Tuning a nanobody against a putative tail fiber protein

The target is a putative tail fiber protein from unclassified Caudoviricetes: MSVLLKNNARTTLATAISSVDTLIRVRVGHGDMFPTPTKPEEWFPVTIEDESGNIEVCRASLRNGDAISVQRGAEGSQARAFIAGAAVELRLTAGALADLKGMGGAGKLLLNITDAKLEGQ

The starting nanobody, numbered sequentially rather than by an antibody scheme: QVQLVESGGGLVQAGGSLRLSCTASGYSIKNFPMAWYRQAPGKERELVAAINLFGGTEYADSVKGRFTISRDNTKNTVSLQMDSLKPEDTAVYYCNAKGYDFTTGEDLEFWGQGTQVTVSS

Backbone model:
Amino acid sequence: MSVLLKNNARTTLATAISSVDTLIRVRVGHGDMFPTPTKPEEWFPVTIEDESGNIEVCRASLRNGDAISVQRGAEGSQARAFIAGAAVELRLTAGALADLKGMGGAGKLLLNITDAKLEGQ
Amino acid sequence: QVQLVESGGGLVQAGGSLRLSCTASGYSIKNFPMAWYRQAPGKERELVAAINLFGGTEYADSVKGRFTISRDNTKNTVSLQMDSLKPEDTAVYYCNAKGYDFTTGEDLEFWGQGTQVTVSS
Repeated sequence: MSVLLKNNARTTLATAISSVDTLIRVRVGHGDMFPTPTKPEEWFPVTIEDESGNIEVCRASLRNGDAISVQRGAEGSQARAFIAGAAVELRLTAGALADLKGMGGAGKLLLNITDAKLEGQ
Repeated sequence: QVQLVESGGGLVQAGGSLRLSCTASGYSIKNFPMAWYRQAPGKERELVAAINLFGGTEYADSVKGRFTISRDNTKNTVSLQMDSLKPEDTAVYYCNAKGYDFTTGEDLEFWGQGTQVTVSS
């Protein structure tokens, strides 16, 4: 896995989504704030949060303009419905940090002092 | 050229079970969210169950705990197991695929012809 990050990626949902929708649409013209995966192993984290403070973490694998393909309910979060206007942001998540450390998303526990530096590739 | 063909409908007594099957041809369903809808006479078509690319599911409240949606990507089929059937479940059941082509930017939508389910008292 190869996580992509980009500063200041924040916008809102243009359309409501159900708990099973894997296509999200952001405000017109805001998709360019987010990375564009070009290889199957590339991804970026997406956090969706509504005004009530409900939060879901997703994994994005494709983007075409303002349309983003996501795996819902990632990193222990629950997939749920969100209305249009919910916040959509790229936030550095635990899964993104683990991927940068070179754990490859396998979830291995490396038990010595230097393991965190080896995982931080 | 995409076709969705439903089967498994019929007449069943209340409390009985049926298994609907939907087979796709001309396209692989592994990249599509799939759903079952139903329409009773004089009513609007309503979502019964949906399943996304990753196995996430959603059910109408009226069928939760009684119906189970599943997919088999190797057989290119989606199924709806319907248990504890009630007369209120009487309807034409439709298989549905709605997706988005991230290469072309095109929305895709396919429907089956429907299969009748009749639940007698």

Every structure and binding outcome here is a computed prediction, not a measurement.

1. Q: The binder's F102, in CDR3, lies against target L23, L62, R63, A67, I68 and S69, with a backbone hydrogen bond to N64. What is the expected outcome of F102I? A: Binding is likely much impaired, so the starting design remains the parent sequence. The variant finds no convincing placement on the target. Isoleucine is hydrophobic too, but probably cannot cover this patch as a flat ring does.

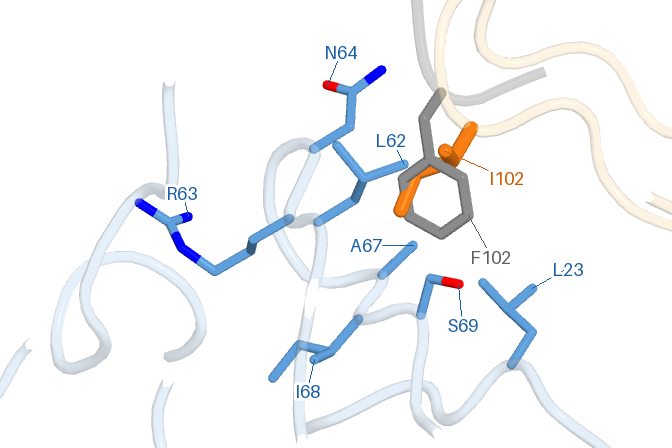
F102I beside target L23, L62, R63, N64 and A67 to S69, with the old side chain gray, the new one orange and target residues blue. Each close-up shows one of several predicted models, with close polar atoms joined by dashes; the discussion ignores those that don't recur across predictions.

2. Q: Binder F54 rests on target T22, V70 and Q71, binder Y100 on target L23, R25 and A67, and binder T103 grazes target N64. Would F54Y/Y100F/T103E make the binder better? A: Probably, yes, and this becomes the parent sequence. Y54 keeps T22 and Q71, F100 trades R25 for N64, and E103 stays peripheral. Both rings survive while hydroxyl groups change, but no single substitution can be credited.

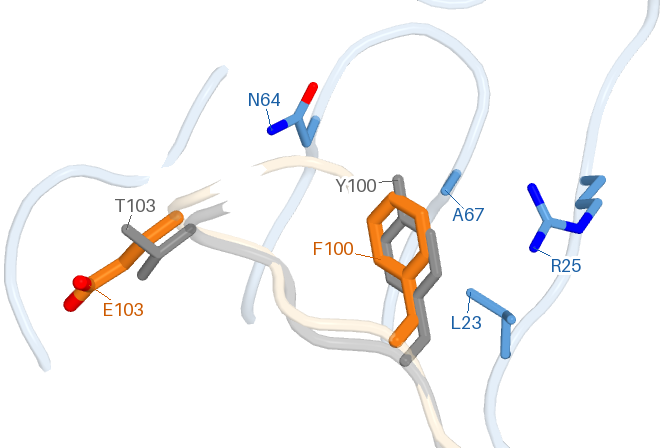
Y100F and T103E with target L23, R25, N64 and A67.

3. Q: Binder Y54 sits against target T22 and Q71, while binder G105 brushes target N64. Does Y54A/G105Q leave affinity intact? A: No, predicted affinity drops sharply, and the parent sequence stays. No reliable complex emerges. Losing the ring may strip away useful packing, though replacing a flexible glycine could also strain CDR3.

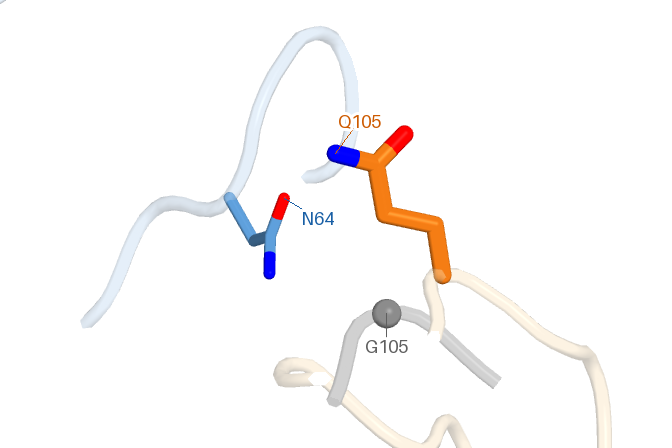
G105Q, overlaid on the parent's pose, near target N64.

4. Q: Binder E58 hydrogen-bonds to target S18 and contacts V20, and binder G105 skims target N64. Does E58D/G105A make the association less stable? A: No, modelled stability is about the same, and the pair is not kept. The shorter D58 retains V20 but loses S18, A105 still skims N64, and binder F100 slips off N64. Those lost contacts appear dispensable here.

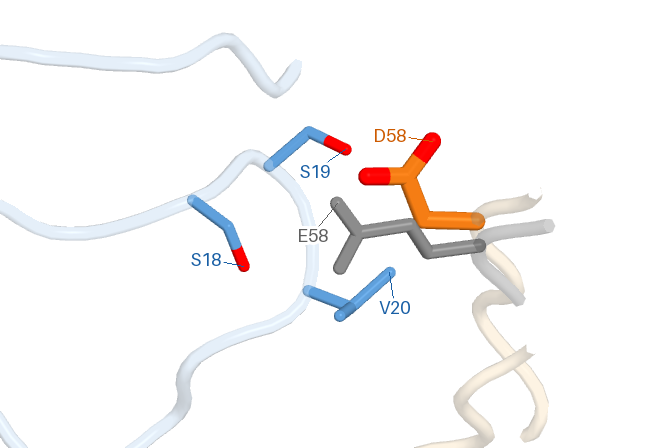
E58D with target S18, S19 and V20.

5. Q: Binder F102 covers target L23, L62 to N64 and A67 to S69. How is F102L expected to compare with the parent sequence? A: It is likely far weaker, so phenylalanine stays. As with isoleucine, no trustworthy binding arrangement is found. Two aliphatic replacements faring so poorly suggest that the patch needs the ring's breadth as well as its hydrophobicity.

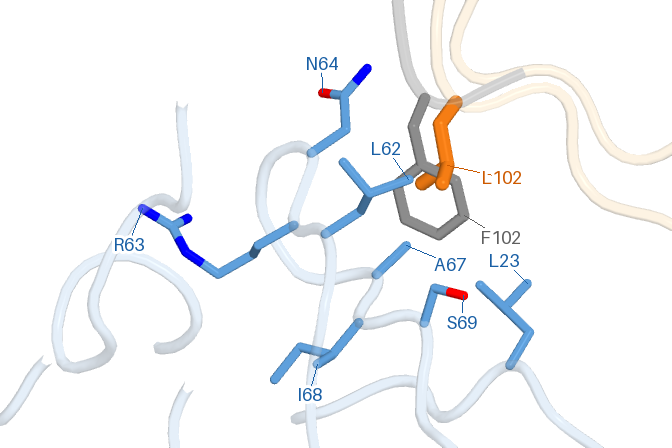
F102L amid target L23, L62, R63, N64 and A67 to S69.

6. Q: Binder L53, in CDR2, leans on target T22. Would L53K improve the binder? A: Probably not; it looks unchanged, and leucine stays. K53 hydrogen-bonds to target S69 instead, perhaps exchanging a packing contact for a polar one of similar worth.

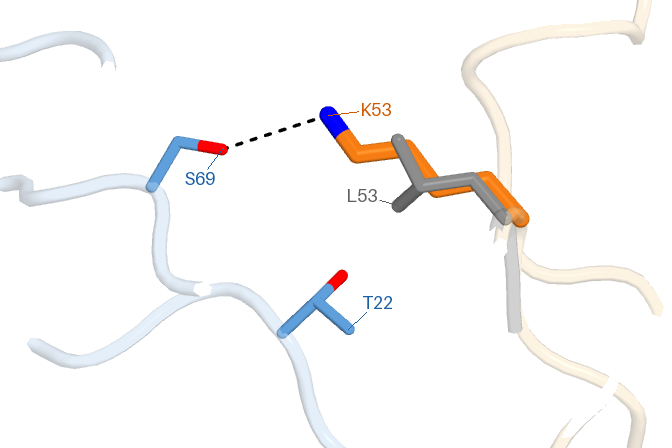
L53K with target T22 and S69.

7. Q: Neither binder P33, in CDR1, nor K98, in CDR3, touches the target consistently. Does P33Q/K98R leave affinity where it was? A: No, predicted affinity increases, and both substitutions enter the parent sequence. Q33 meets target V20 and hydrogen-bonds to D21, R98 makes no lasting contact, and binder F100 loses target N64. Glutamine's reach and amide group offer a plausible explanation, although it is not tested alone.

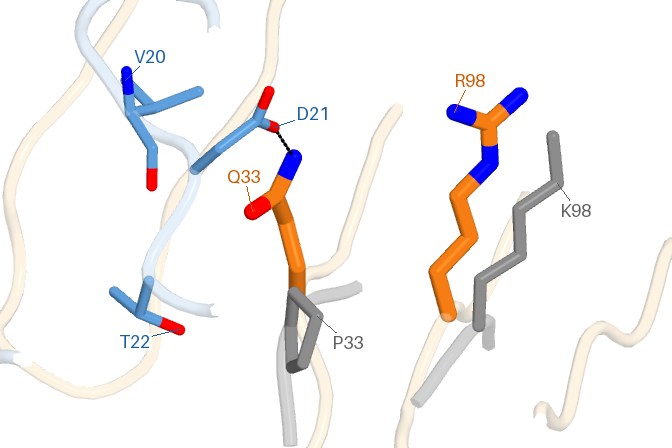
P33Q and K98R with target V20, D21 and T22.

8. Q: Binder Q33 engages target V20 and D21, and binder F100 lies on target L23 and A67. Does Q33R/F100Y destabilize the association? A: Yes, it is predicted to be less stable, so the parent sequence stands. R33 holds neither contact, despite a charge that could complement D21, while Y100 keeps both of its partners. That points toward position 33, without clearing the added hydroxyl.

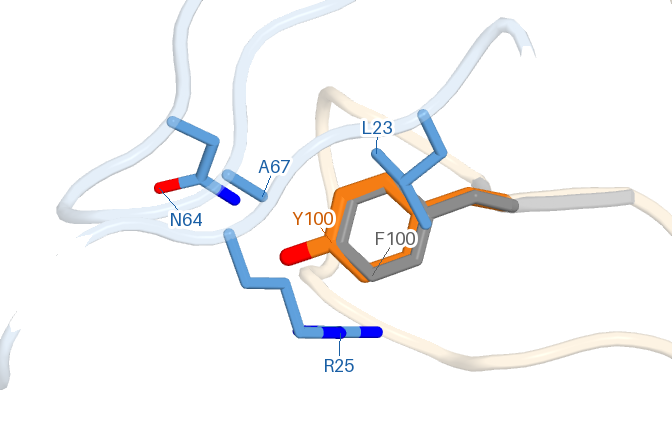
F100Y with target L23, R25, N64 and A67.

9. Q: Binder E109, in CDR3, has no persistent target contact. What outcome is expected from E109D? A: Binding is likely comparable, and the substitution is left out. D109 is equally uninvolved, so shortening this side chain while keeping its charge probably matters little.

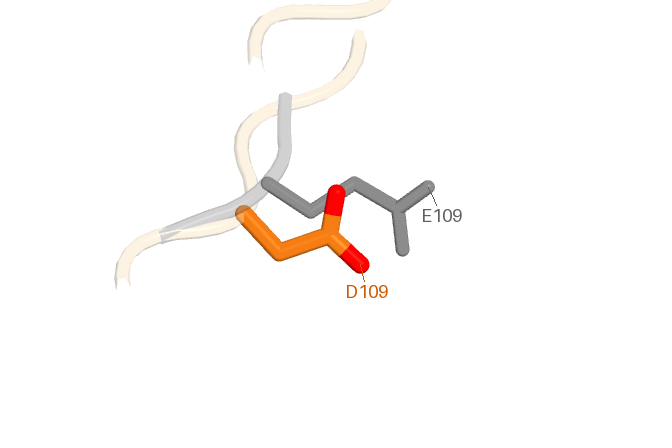
E109D, with no target residue near enough to draw.

10. Q: In the current parent sequence, binder L53 only grazes target T22. Would L53K make this binder better? A: Probably, yes, and it is carried forward. Lysine's amino group again hydrogen-bonds to target S69. The parent sequence has gained P33Q/K98R since step 6, and leucine now has less packing to give up, which may turn an even trade into a gain.

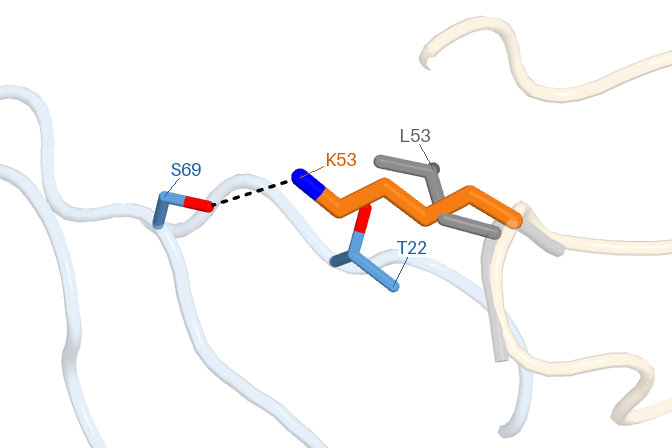
L53K beside target T22 and S69.

11. Q: Binder A50 brushes target V20, binder Y54 rests on target T22 and Q71, and binder R98 lacks a regular partner. Does A50D/Y54M/R98D preserve affinity? A: No, computed affinity falls steeply, and all three are discarded. The variant cannot be placed with confidence, so contacts offer no explanation. A carboxylate beside hydrophobic V20, the missing ring and the charge reversal could each contribute.

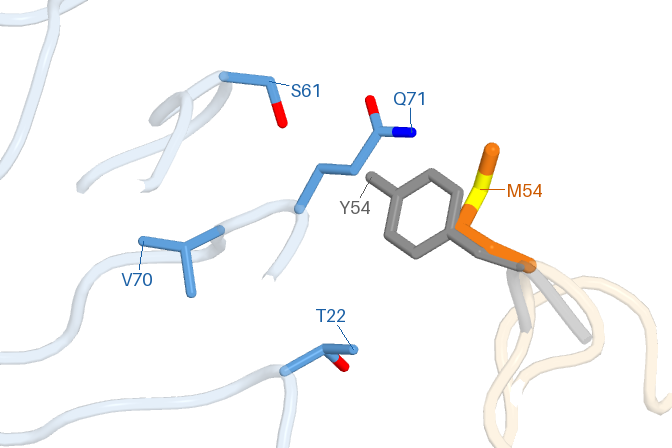
Y54M, overlaid on the parent's pose, with target T22, S61, V70 and Q71.

12. Q: Binder M34, R98 and E109 all lack sustained target contacts. Does M34I/R98K/E109D make the association less stable? A: No, predicted stability is about the same, and the parent sequence is retained. None of these conservative replacements engages the target. Tolerance of lysine at 98 supports the inference that Q33 drove the gain in step 7.

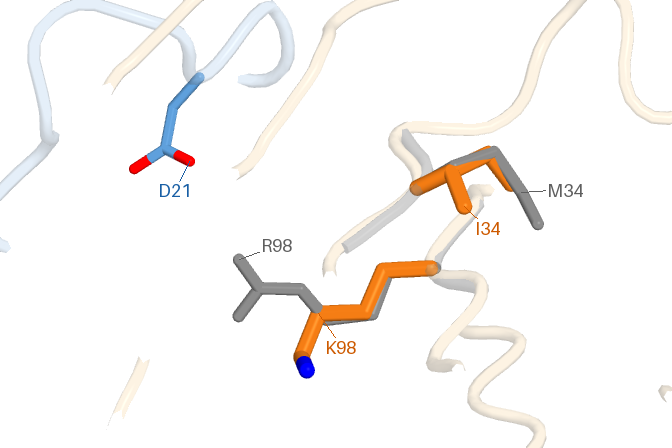
R98K and M34I with target D21.

13. Q: Binder K53 hydrogen-bonds to target S69, binder E58 contacts target S18 and V20, and binder F100 meets target L23 and A67. What is the expected result of K53E/E58K/F100Y? A: Binding is likely much impaired, and nothing is kept. E53 shifts its hydrogen bond to target T22, K58 touches S18 and V20 without one, and Y100 holds its contacts. Elsewhere, binder Q33 loses its bond to target D21, and binder F102 loses target A67 and I68. The charge reversals may unsettle the wider interface, though their effects are not isolated.

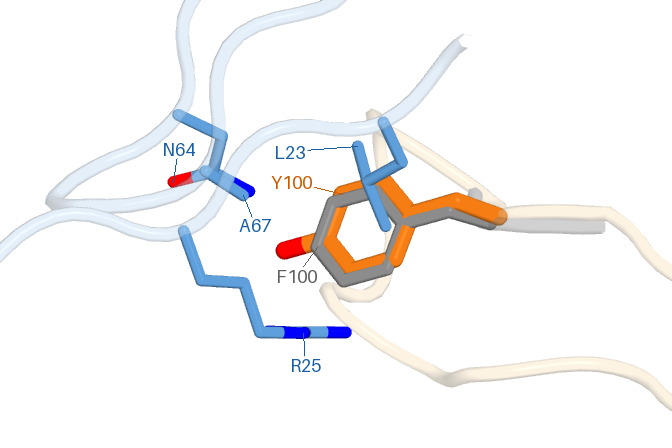
F100Y near target L23, R25, N64 and A67.

14. Q: Binder Y54 contacts target T22 and Q71, while binder T104 and G105 skim target N64. Would Y54W/T104V/G105N give a better binder? A: Probably not; it looks far worse, and the parent sequence stays. W54 adds target V70, V104 loses contact, N105 grazes target N64 and A67, and binder F102 loses target I68. The contacts do not explain so large a drop, though tryptophan's bulk or a reshaped CDR3 might.

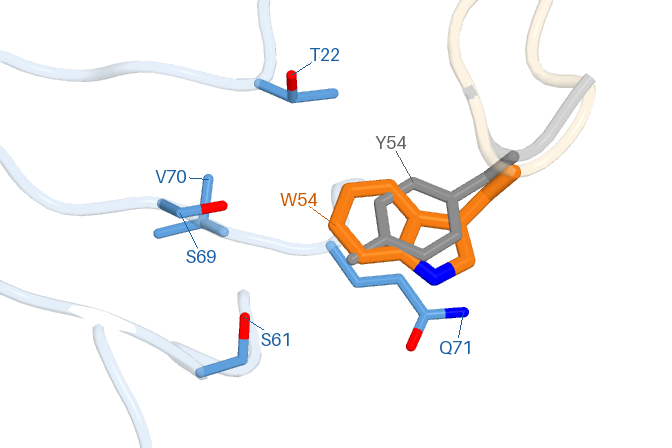
Y54W with target T22, S61, S69, V70 and Q71.

15. Q: Binder N52 hydrogen-bonds to the backbone of target V20 and nestles against V20 and T22. Binder Y54 meets target T22 and Q71, and binder F100 meets target L23 and A67. Does N52T/Y54A/F100W leave affinity intact? A: No, predicted affinity drops sharply, and the set is rejected. No dependable bound structure results. Possible causes include threonine's shorter reach, a gap at 54 and crowding at 100.

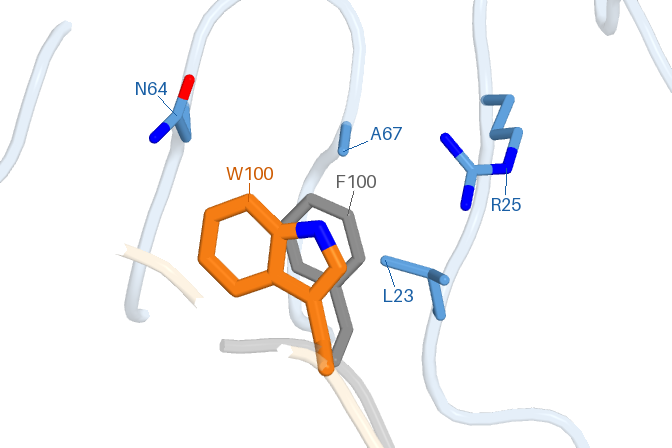
F100W, overlaid on the parent's pose, with target L23, R25, N64 and A67.

The best design comes from step 10, carries P33Q/L53K/F54Y/K98R/Y100F/T103E, and is predicted to bind far better than the start, with a confidently modelled interface: QVQLVESGGGLVQAGGSLRLSCTASGYSIKNFQMAWYRQAPGKERELVAAINKYGGTEYADSVKGRFTISRDNTKNTVSLQMDSLKPEDTAVYYCNARGFDFETGEDLEFWGQGTQVTVSS

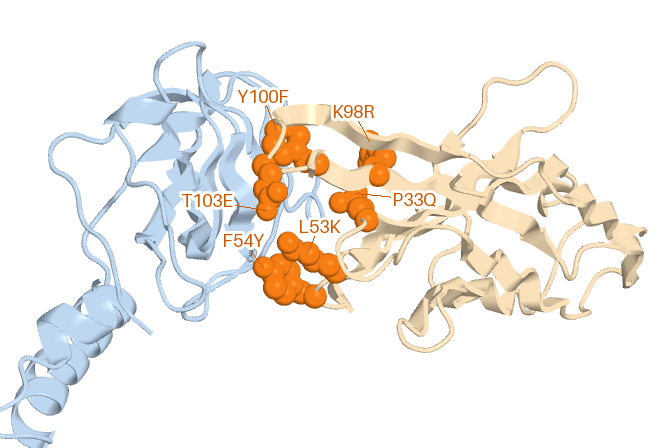
The final complex, with the target pale blue, the binder pale orange and side chains that differ from the start as orange spheres.

Against this target, the predictions most clearly favor phenylalanine at binder position 102, spread across the target's strands at L23, L62 to N64 and A67 to S69. They also favor medium-sized rings at binder 54 and 100, with tyrosine over target T22 and Q71 and phenylalanine over target L23 and A67, although neither position is ever changed alone.

Around those rings, the favored binder side chains are polar: Q33 bonds to target D21, N52 to the backbone of target V20, and K53 to target S69, the lysine helping only once P33Q/K98R is present. Binder E58 reaches target S18, though aspartate seems acceptable too. Binder D107 forms a salt bridge with target R25, whose importance is untested.

Above all, the predictions argue against leucine or isoleucine at binder 102. With less certainty, since the substitutions come in groups, they also disfavor alanine, methionine or tryptophan at 54, arginine at 33, reversed charges at 53 and 58, and side chains larger than alanine at 105.